# Fitting a minibinder to a thymidylate kinase-like domain

A site made of a β-strand and neighboring helices poses a double chemical problem: the strand's polar backbone needs hydrogen-bond partners, while the nonpolar side chains around it need a complementary surface. Here a 71-residue minibinder meets such a site on a thymidylate kinase-like domain-containing protein from the Parcubacteria group.

Target sequence: MFICLEGIAGSGKTTQTKLLADYLKNVKKKEIFTSAVYEGERRKVVSDFMNASGIKLDQNAVMFLFQALHAAQYHEVKNALSINKTVIADRWRYSFFAHHVYQDTFGKNENLMFQLDLLAYRSLEPVSIPPKLRHSL

Starting binder: DDDDGFQIDVEDDDGNKASFRLSEKITIVIIELRKDAVILTNKKGKTVAIPFNKPPVEIDEDDDGDLVIVN

Modelled complex:
Amino acid sequence: MFICLEGIAGSGKTTQTKLLADYLKNVKKKEIFTSAVYEGERRKVVSDFMNASGIKLDQNAVMFLFQALHAAQYHEVKNALSINKTVIADRWRYSFFAHHVYQDTFGKNENLMFQLDLLAYRSLEPVSIPPKLRHSL
Amino acid sequence: DDDDGFQIDVEDDDGNKASFRLSEKITIVIIELRKDAVILTNKKGKTVAIPFNKPPVEIDEDDDGDLVIVN
Repeated sequence: MFICLEGIAGSGKTTQTKLLADYLKNVKKKEIFTSAVYEGERRKVVSDFMNASGIKLDQNAVMFLFQALHAAQYHEVKNALSINKTVIADRWRYSFFAHHVYQDTFGKNENLMFQLDLLAYRSLEPVSIPPKLRHSL
Repeated sequence: DDDDGFQIDVEDDDGNKASFRLSEKITIVIIELRKDAVILTNKKGKTVAIPFNKPPVEIDEDDDGDLVIVN
């Protein structure tokens, strides 16, 4: 089973992730892998990289660093699913678009961003973006 | 904006998919996969069934605390 949650910060997503994980683990006795792509040691390394020069990093470098986090997430999630764990992803492929495409950083390059998404998540179908979620991010 | 909620996407082991949006006021405490649907239970013990392989839906909570599908 694969569950992912997408939404803005402060939307209750983290609390909801914990409640569902606790139920599946403690009541349904599932082995759980939780993937939080924008948290943990890799995210901290990205933050340290972005701040290392004291000069604001360019938009392409920032986008590549965050896409590296997404590619690493794919690998971990694929591995967890291959050993029959239930995966709960706190953010998935759509969060890349929300931060880099729909906030006008790379909006005119949307086709390129879809290609980068396919590269990071290569063995999965292209993301389907609900119109309402597209506007809330 | 009314969209302070978030989306949940669920895929079972057979590749069946369900997508739904929860408003910020809703908390789901139980998720159960059935053959043809995802069953959600809120803090008040009310349930809703979301069929697999259908367009995404929005879930709301009415004045009695019942979960309702809003398209």

All structures and effects come from computed predictions of the interface, with nothing measured in a laboratory. Each mutant is compared with the reference, the best design so far. Residues belong to the binder unless labeled as the target's.

At the start, Q7, D9 and E11 in the binder's first strand form backbone hydrogen bonds with target E6, C4 and F2, respectively. In the third strand, I30 and I31 cover L20, Y23 and L24 of a target helix.

## The paired strand and its surroundings

The double mutant V10G/E11L ranks lower than the starting design. In the reference, V10 rests against target I3 while E11 pairs with target F2, but the mutant cannot be placed reliably. Glycine removes a packing side chain and loosens a strand, a plausible cause, although E11L may also contribute.

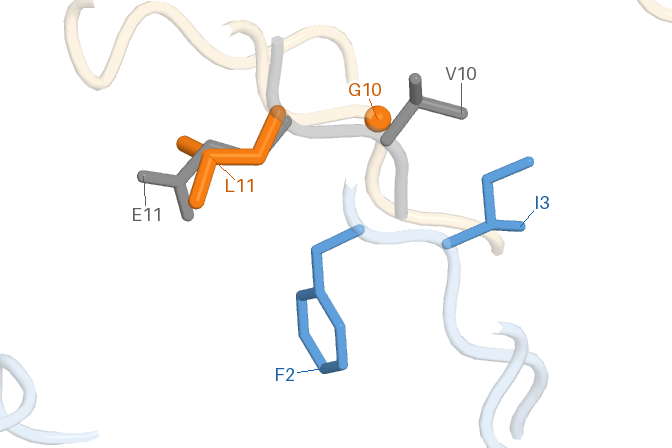
V10G/E11L is overlaid on the reference pose, with old side chains gray, new ones orange and target F2 and I3 blue. Throughout, dashed lines are the polar contacts of just the one model drawn; the description keeps to bonds found in a majority of the models.

V10L alone is predicted to weaken binding. The valine contact with target I3 gives way to an uncertain binding arrangement. Since leucine is also nonpolar, position 10 seems to need something more specific, perhaps valine's compact, β-branched shape, which suits a strand.

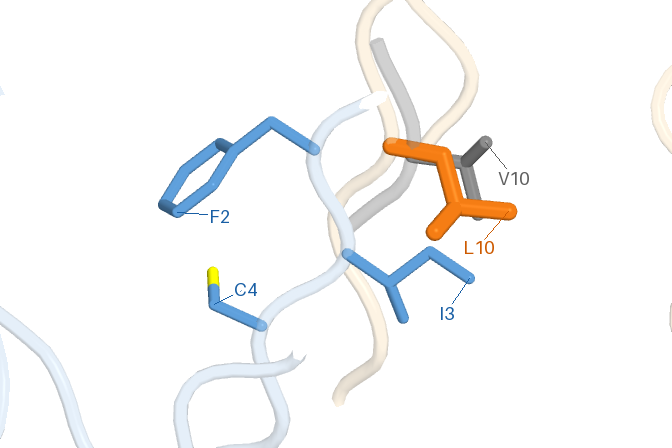
V10L is superimposed on the reference pose beside target F2, I3 and C4.

In the second strand, L22M comes out behind in the prediction. L22 only grazes target Q16, and the methionine mutant has no dependable placement. So slight a contact does not explain the loss.

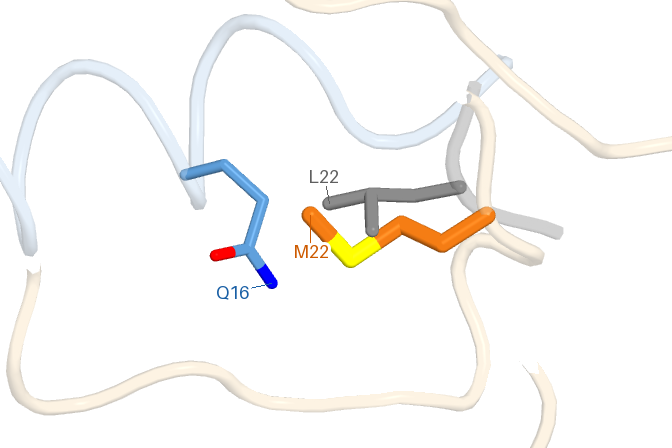
L22M is shown with target Q16.

With D4E/L22I/E58K, predicted affinity falls and the binding geometry becomes uncertain. In the reference, loop residue D4 brushes target I8 and S11, L22 brushes target Q16, and E58 in the sixth strand forms a salt bridge with target K132. Lysine at 58 could turn attraction into repulsion, but its effect cannot be separated from the others.

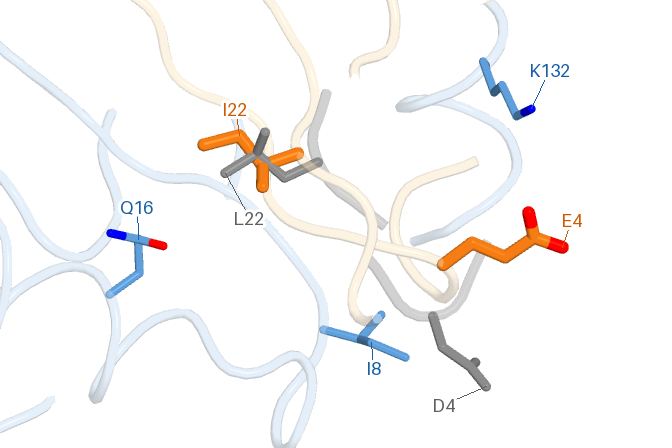
D4E and L22I are overlaid on the reference pose with target I8, Q16 and K132.

V29K, in the third strand, ranks higher. Valine makes glancing contact with target L19 and Y23, and lysine only with target Y23, so the contacts offer no clear explanation. A charged side chain may simply suit a position that is little buried by the target. This mutant becomes the reference.

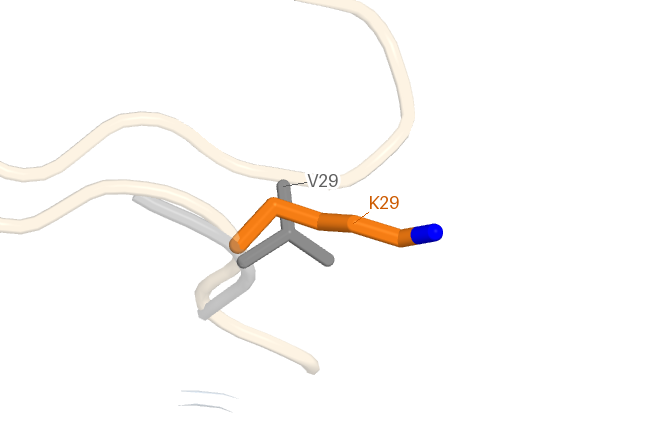
V29K is shown with no target residue near enough to draw.

E11Q/E24K leaves the ranking about where it was. Q11 keeps the backbone bond to target F2 and adds packing against it, while loop position 24 goes from skimming target G10 and S11 to resting on the latter. Extra contact need not bring a net gain, and neither mutation is kept.

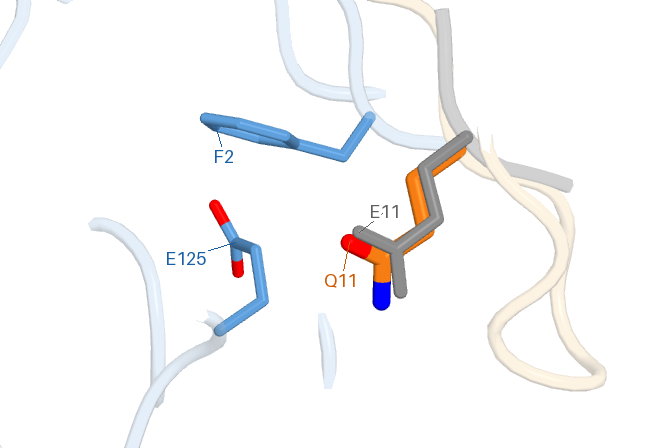
E11Q is shown with target F2 and E125.

The triple mutant V10M/D13S/E32I falls far behind in the prediction and has no well-defined placement. The reference uses V10 against target I3 and loop residue D13 to hydrogen-bond with the backbone of target M1; E32 has no steady partner. The blame cannot be assigned, but the result again fits a preference for valine at 10.

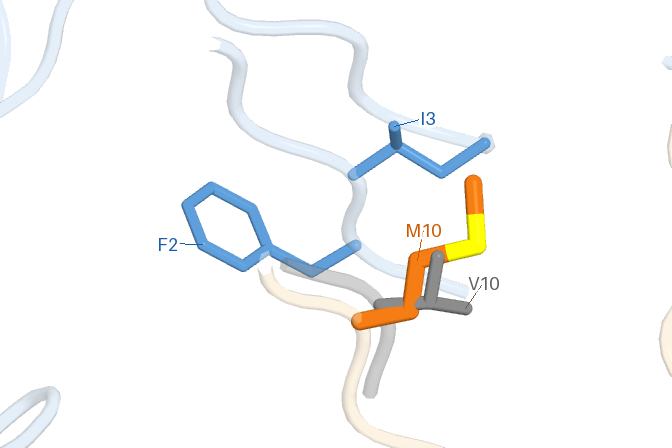
V10M is laid onto the reference pose next to target F2 and I3.

## The amino end of the paired strand

F6V is predicted to strengthen binding. Phenylalanine contacts target L5, S11, G12, K13 and Q16, and valine retains all but the last. Meanwhile Q7 gains packing against target E6, and L22 against target Q16. The smaller, strand-favoring residue may let its neighbors settle closer. V6 joins K29 in the reference.

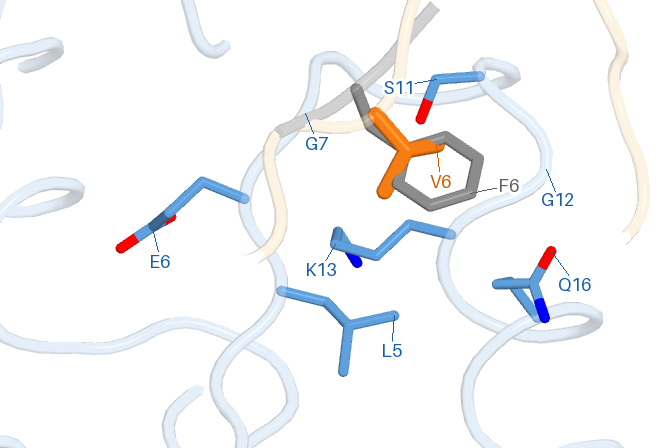
F6V is shown among target L5, S11, G12, K13 and Q16.

D4M makes no appreciable difference to the prediction. Methionine lies against target I8, where aspartate only skims target I8 and S11. A nonpolar contact from a loop near the chain's end may be too mobile to add much, and D4 stays.

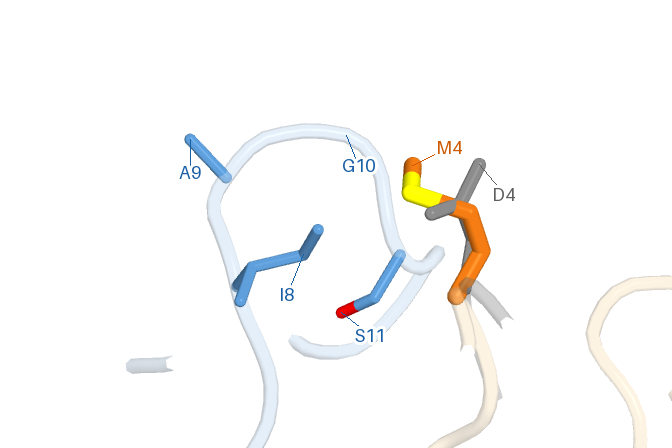
D4M appears beside target I8, A9, G10 and S11.

Predicted affinity rises with Q7W/E58D. Tryptophan preserves glutamine's backbone bond and packing with target E6, and D9 gains a hydrogen bond to target Y94. Neither acid at 58 has a steady partner in this comparison. The broad indole ring is a plausible contributor, though a double mutant cannot establish that. Both mutations are carried forward.

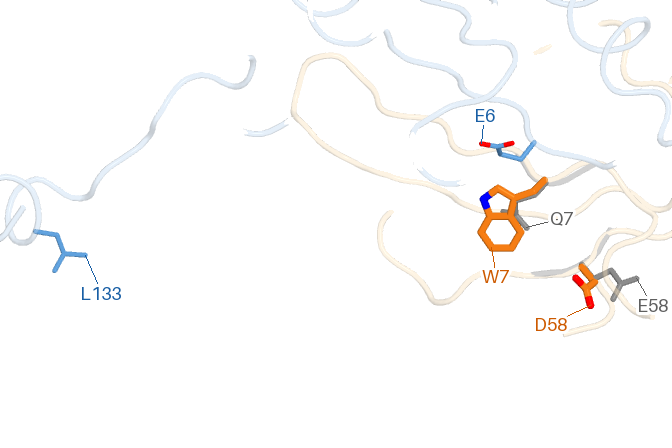
Q7W/E58D is shown with target E6 and L133.

The reversion W7Q, which leaves D58 in place, ranks lower. The backbone bond to target E6 survives, but packing shifts from target E6 to target L133. This single change isolates a contribution from tryptophan, probably through its larger packing surface. W7 is retained.

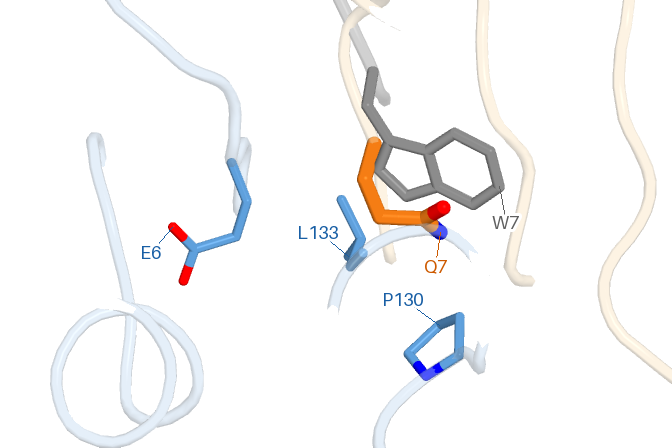
W7Q is shown near target E6, P130 and L133.

## The strand center and the helix face

D9V/I30D/I31L comes out ahead in the prediction. V9 keeps the backbone bond and packing with target C4, and replaces the hydrogen bond to target Y94 with nonpolar contact. D30 still lies against target Y23 and adds a salt bridge to target K28. Position 31 shifts from target L20 and L24 to target I3 and L20.

The surroundings adjust too. V10 reaches target M1 as D13 loses its bond there, and V6 leaves target G12. Target Q16 exchanges contact with L22 for packing with I28 and a hydrogen bond to the I26 backbone. Better matching of nonpolar and charged surfaces may explain the gain, but no single mutation can be credited. All three enter the reference.

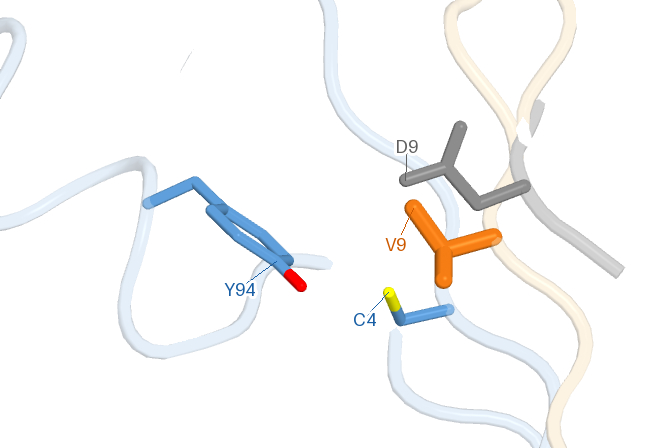
D9V is shown with target C4 and Y94.

R21L/L31M ranks about level with the reference. In the second strand, leucine replaces an arginine close to the like-charged target K132 and contacts target L133. M31 covers target I3 and L20 as leucine does. Any benefit may be offset elsewhere, since the I26 bond and I28 packing at target Q16 disappear. The pair is not adopted.

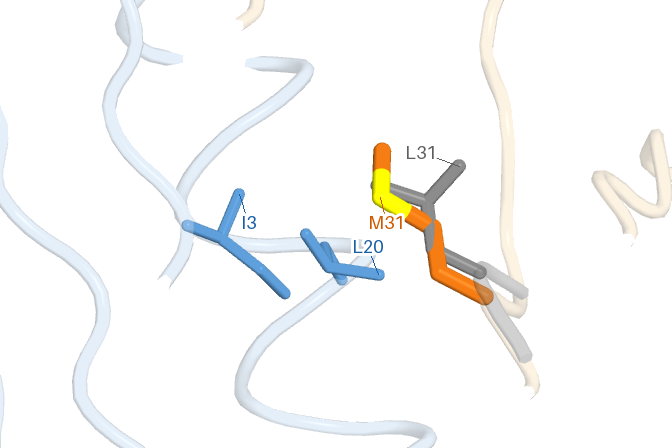
L31M is shown against target I3 and L20.

With D30Q, predicted affinity is essentially unchanged. Glutamine maintains contact with target Y23 but gives up the salt bridge to target K28. That bridge therefore appears dispensable, perhaps because E32 can pair with the same lysine. The reference keeps D30.

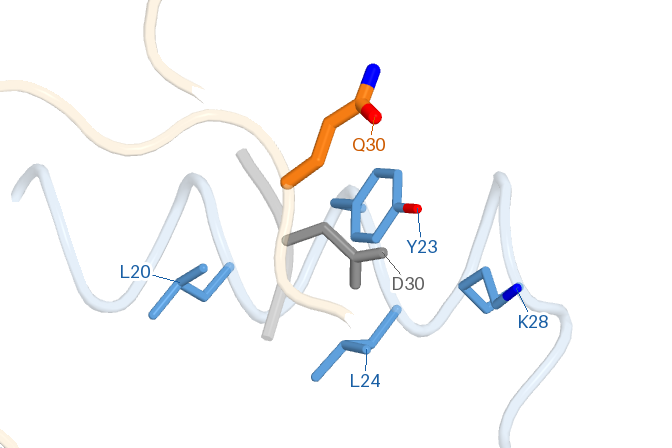
D30Q appears alongside target L20, Y23, L24 and K28.

## The loop before the third strand and other contacts

I28L/K29M/D30H is predicted to weaken binding. L28 preserves the loop's backbone bond and packing with target Q16. M29 only grazes the helix where K29 now rests on target Y23, while H30 keeps its own contact with that tyrosine. Neither position 30 nor E32 retains a salt bridge to target K28. Leaving that lysine unpaired could matter, as could looser packing at 29.

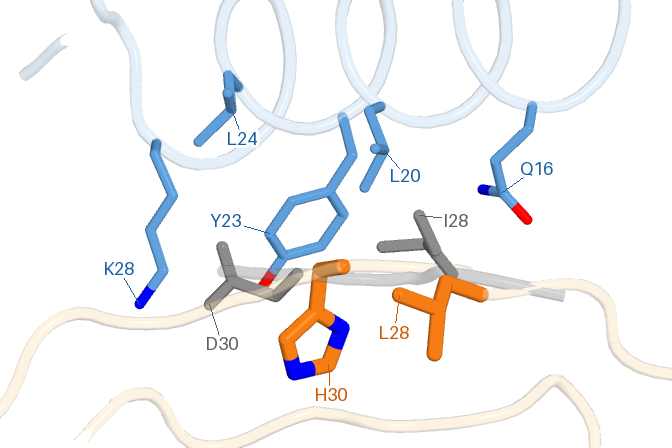
I28L and D30H are shown with target Q16, L20, Y23, L24 and K28.

I28V on its own holds roughly even in the prediction. The shorter side chain loses packing against target Q16, but the backbone hydrogen bond remains, suggesting that this packing adds little. I28 stays in the reference.

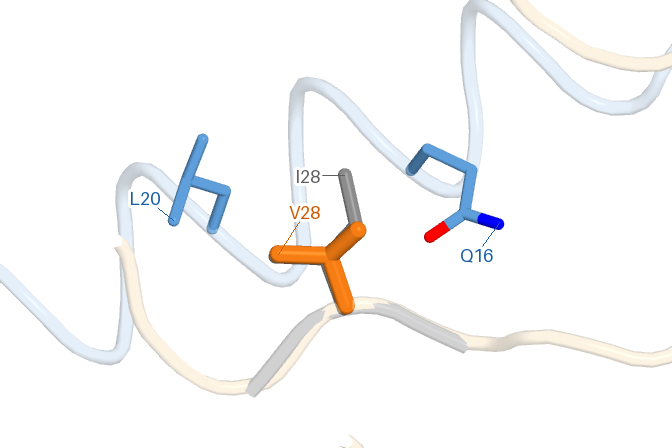
I28V is shown near target Q16 and L20.

The combination I28V/E32K also ranks about the same. V28 again keeps only the backbone bond to target Q16, and K32 loses glutamate's salt bridge to target K28 without finding a steady partner. D30 is still available to that lysine, which may make the charge reversal tolerable. Neither mutation is kept.

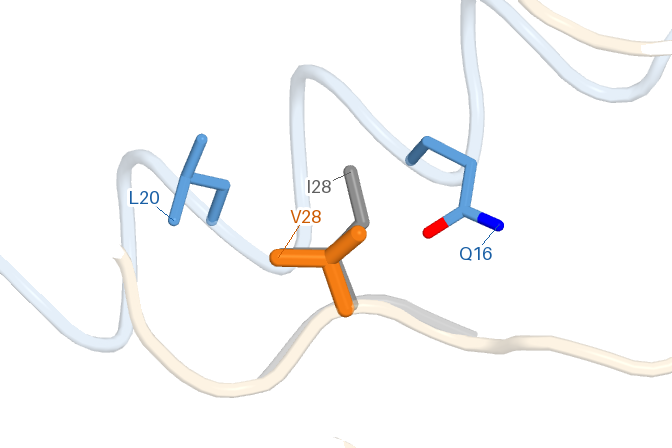
I28V from the double mutant is shown with target Q16 and L20.

For W7N/I28S, predicted affinity falls. N7 retains the backbone bond to target E6 and contact with target E6 and L133, and it adds a hydrogen bond to target S136, but it loses tryptophan's contact with target P130. S28 keeps only the backbone bond to target Q16, and V9 separates from target Y94. Lost nonpolar packing is a likely cause, consistent with W7Q, although serine may share responsibility.

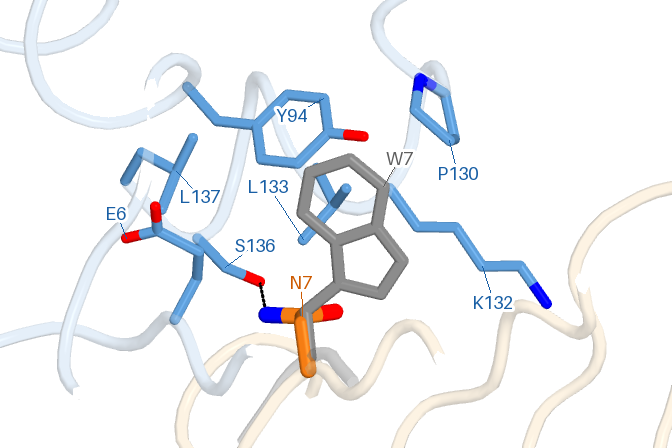
W7N is shown with target E6, Y94, P130, L133 and S136.

## The whole interface

The best design carries F6V/Q7W/D9V/V29K/I30D/I31L/E58D. It ranks far higher than the start, and its interface is predicted with confidence.

Final binder: DDDDGVWIVVEDDDGNKASFRLSEKITIKDLELRKDAVILTNKKGKTVAIPFNKPPVDIDEDDDGDLVIVN

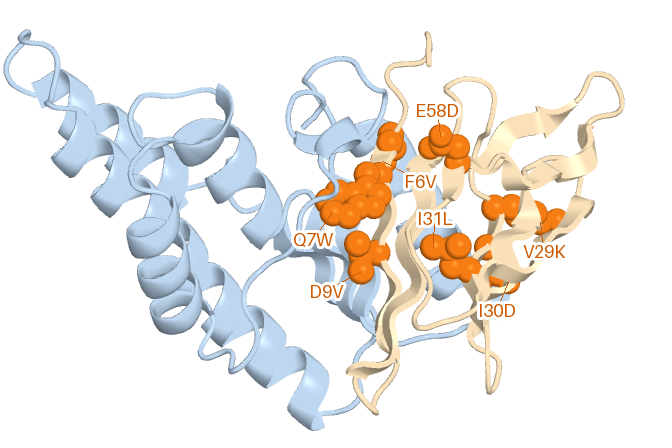
The final complex shows the target in pale blue and the binder in pale orange, with side chains that differ from the start as orange spheres.

The predictions favor a binder strand whose backbone at positions 7, 9 and 11 pairs with target E6, C4 and F2, supported by well-fitted nonpolar side chains. The clearest preferences are valine over phenylalanine at 6, tryptophan at 7 against target E6, P130 and L133, and valine at 10 against target M1 and I3. I8 covers target L5, and V9, favored as part of a group, reaches target Y94.

Along the helix, the favored design offers loop backbone at 26 and 28 to target Q16, lysine at 29 to target Y23, and a nonpolar residue at 31 to target I3 and L20. Acids at 30 and 32 face target K28, and either appears replaceable while the other remains. The predictions argue against glycine or longer side chains at 10, small or medium polar amides at 7, and methionine at 22. More tentatively, because the evidence comes from combined mutations, they disfavor lysine at 58 near target K132 and leaving target K28 without an acidic partner.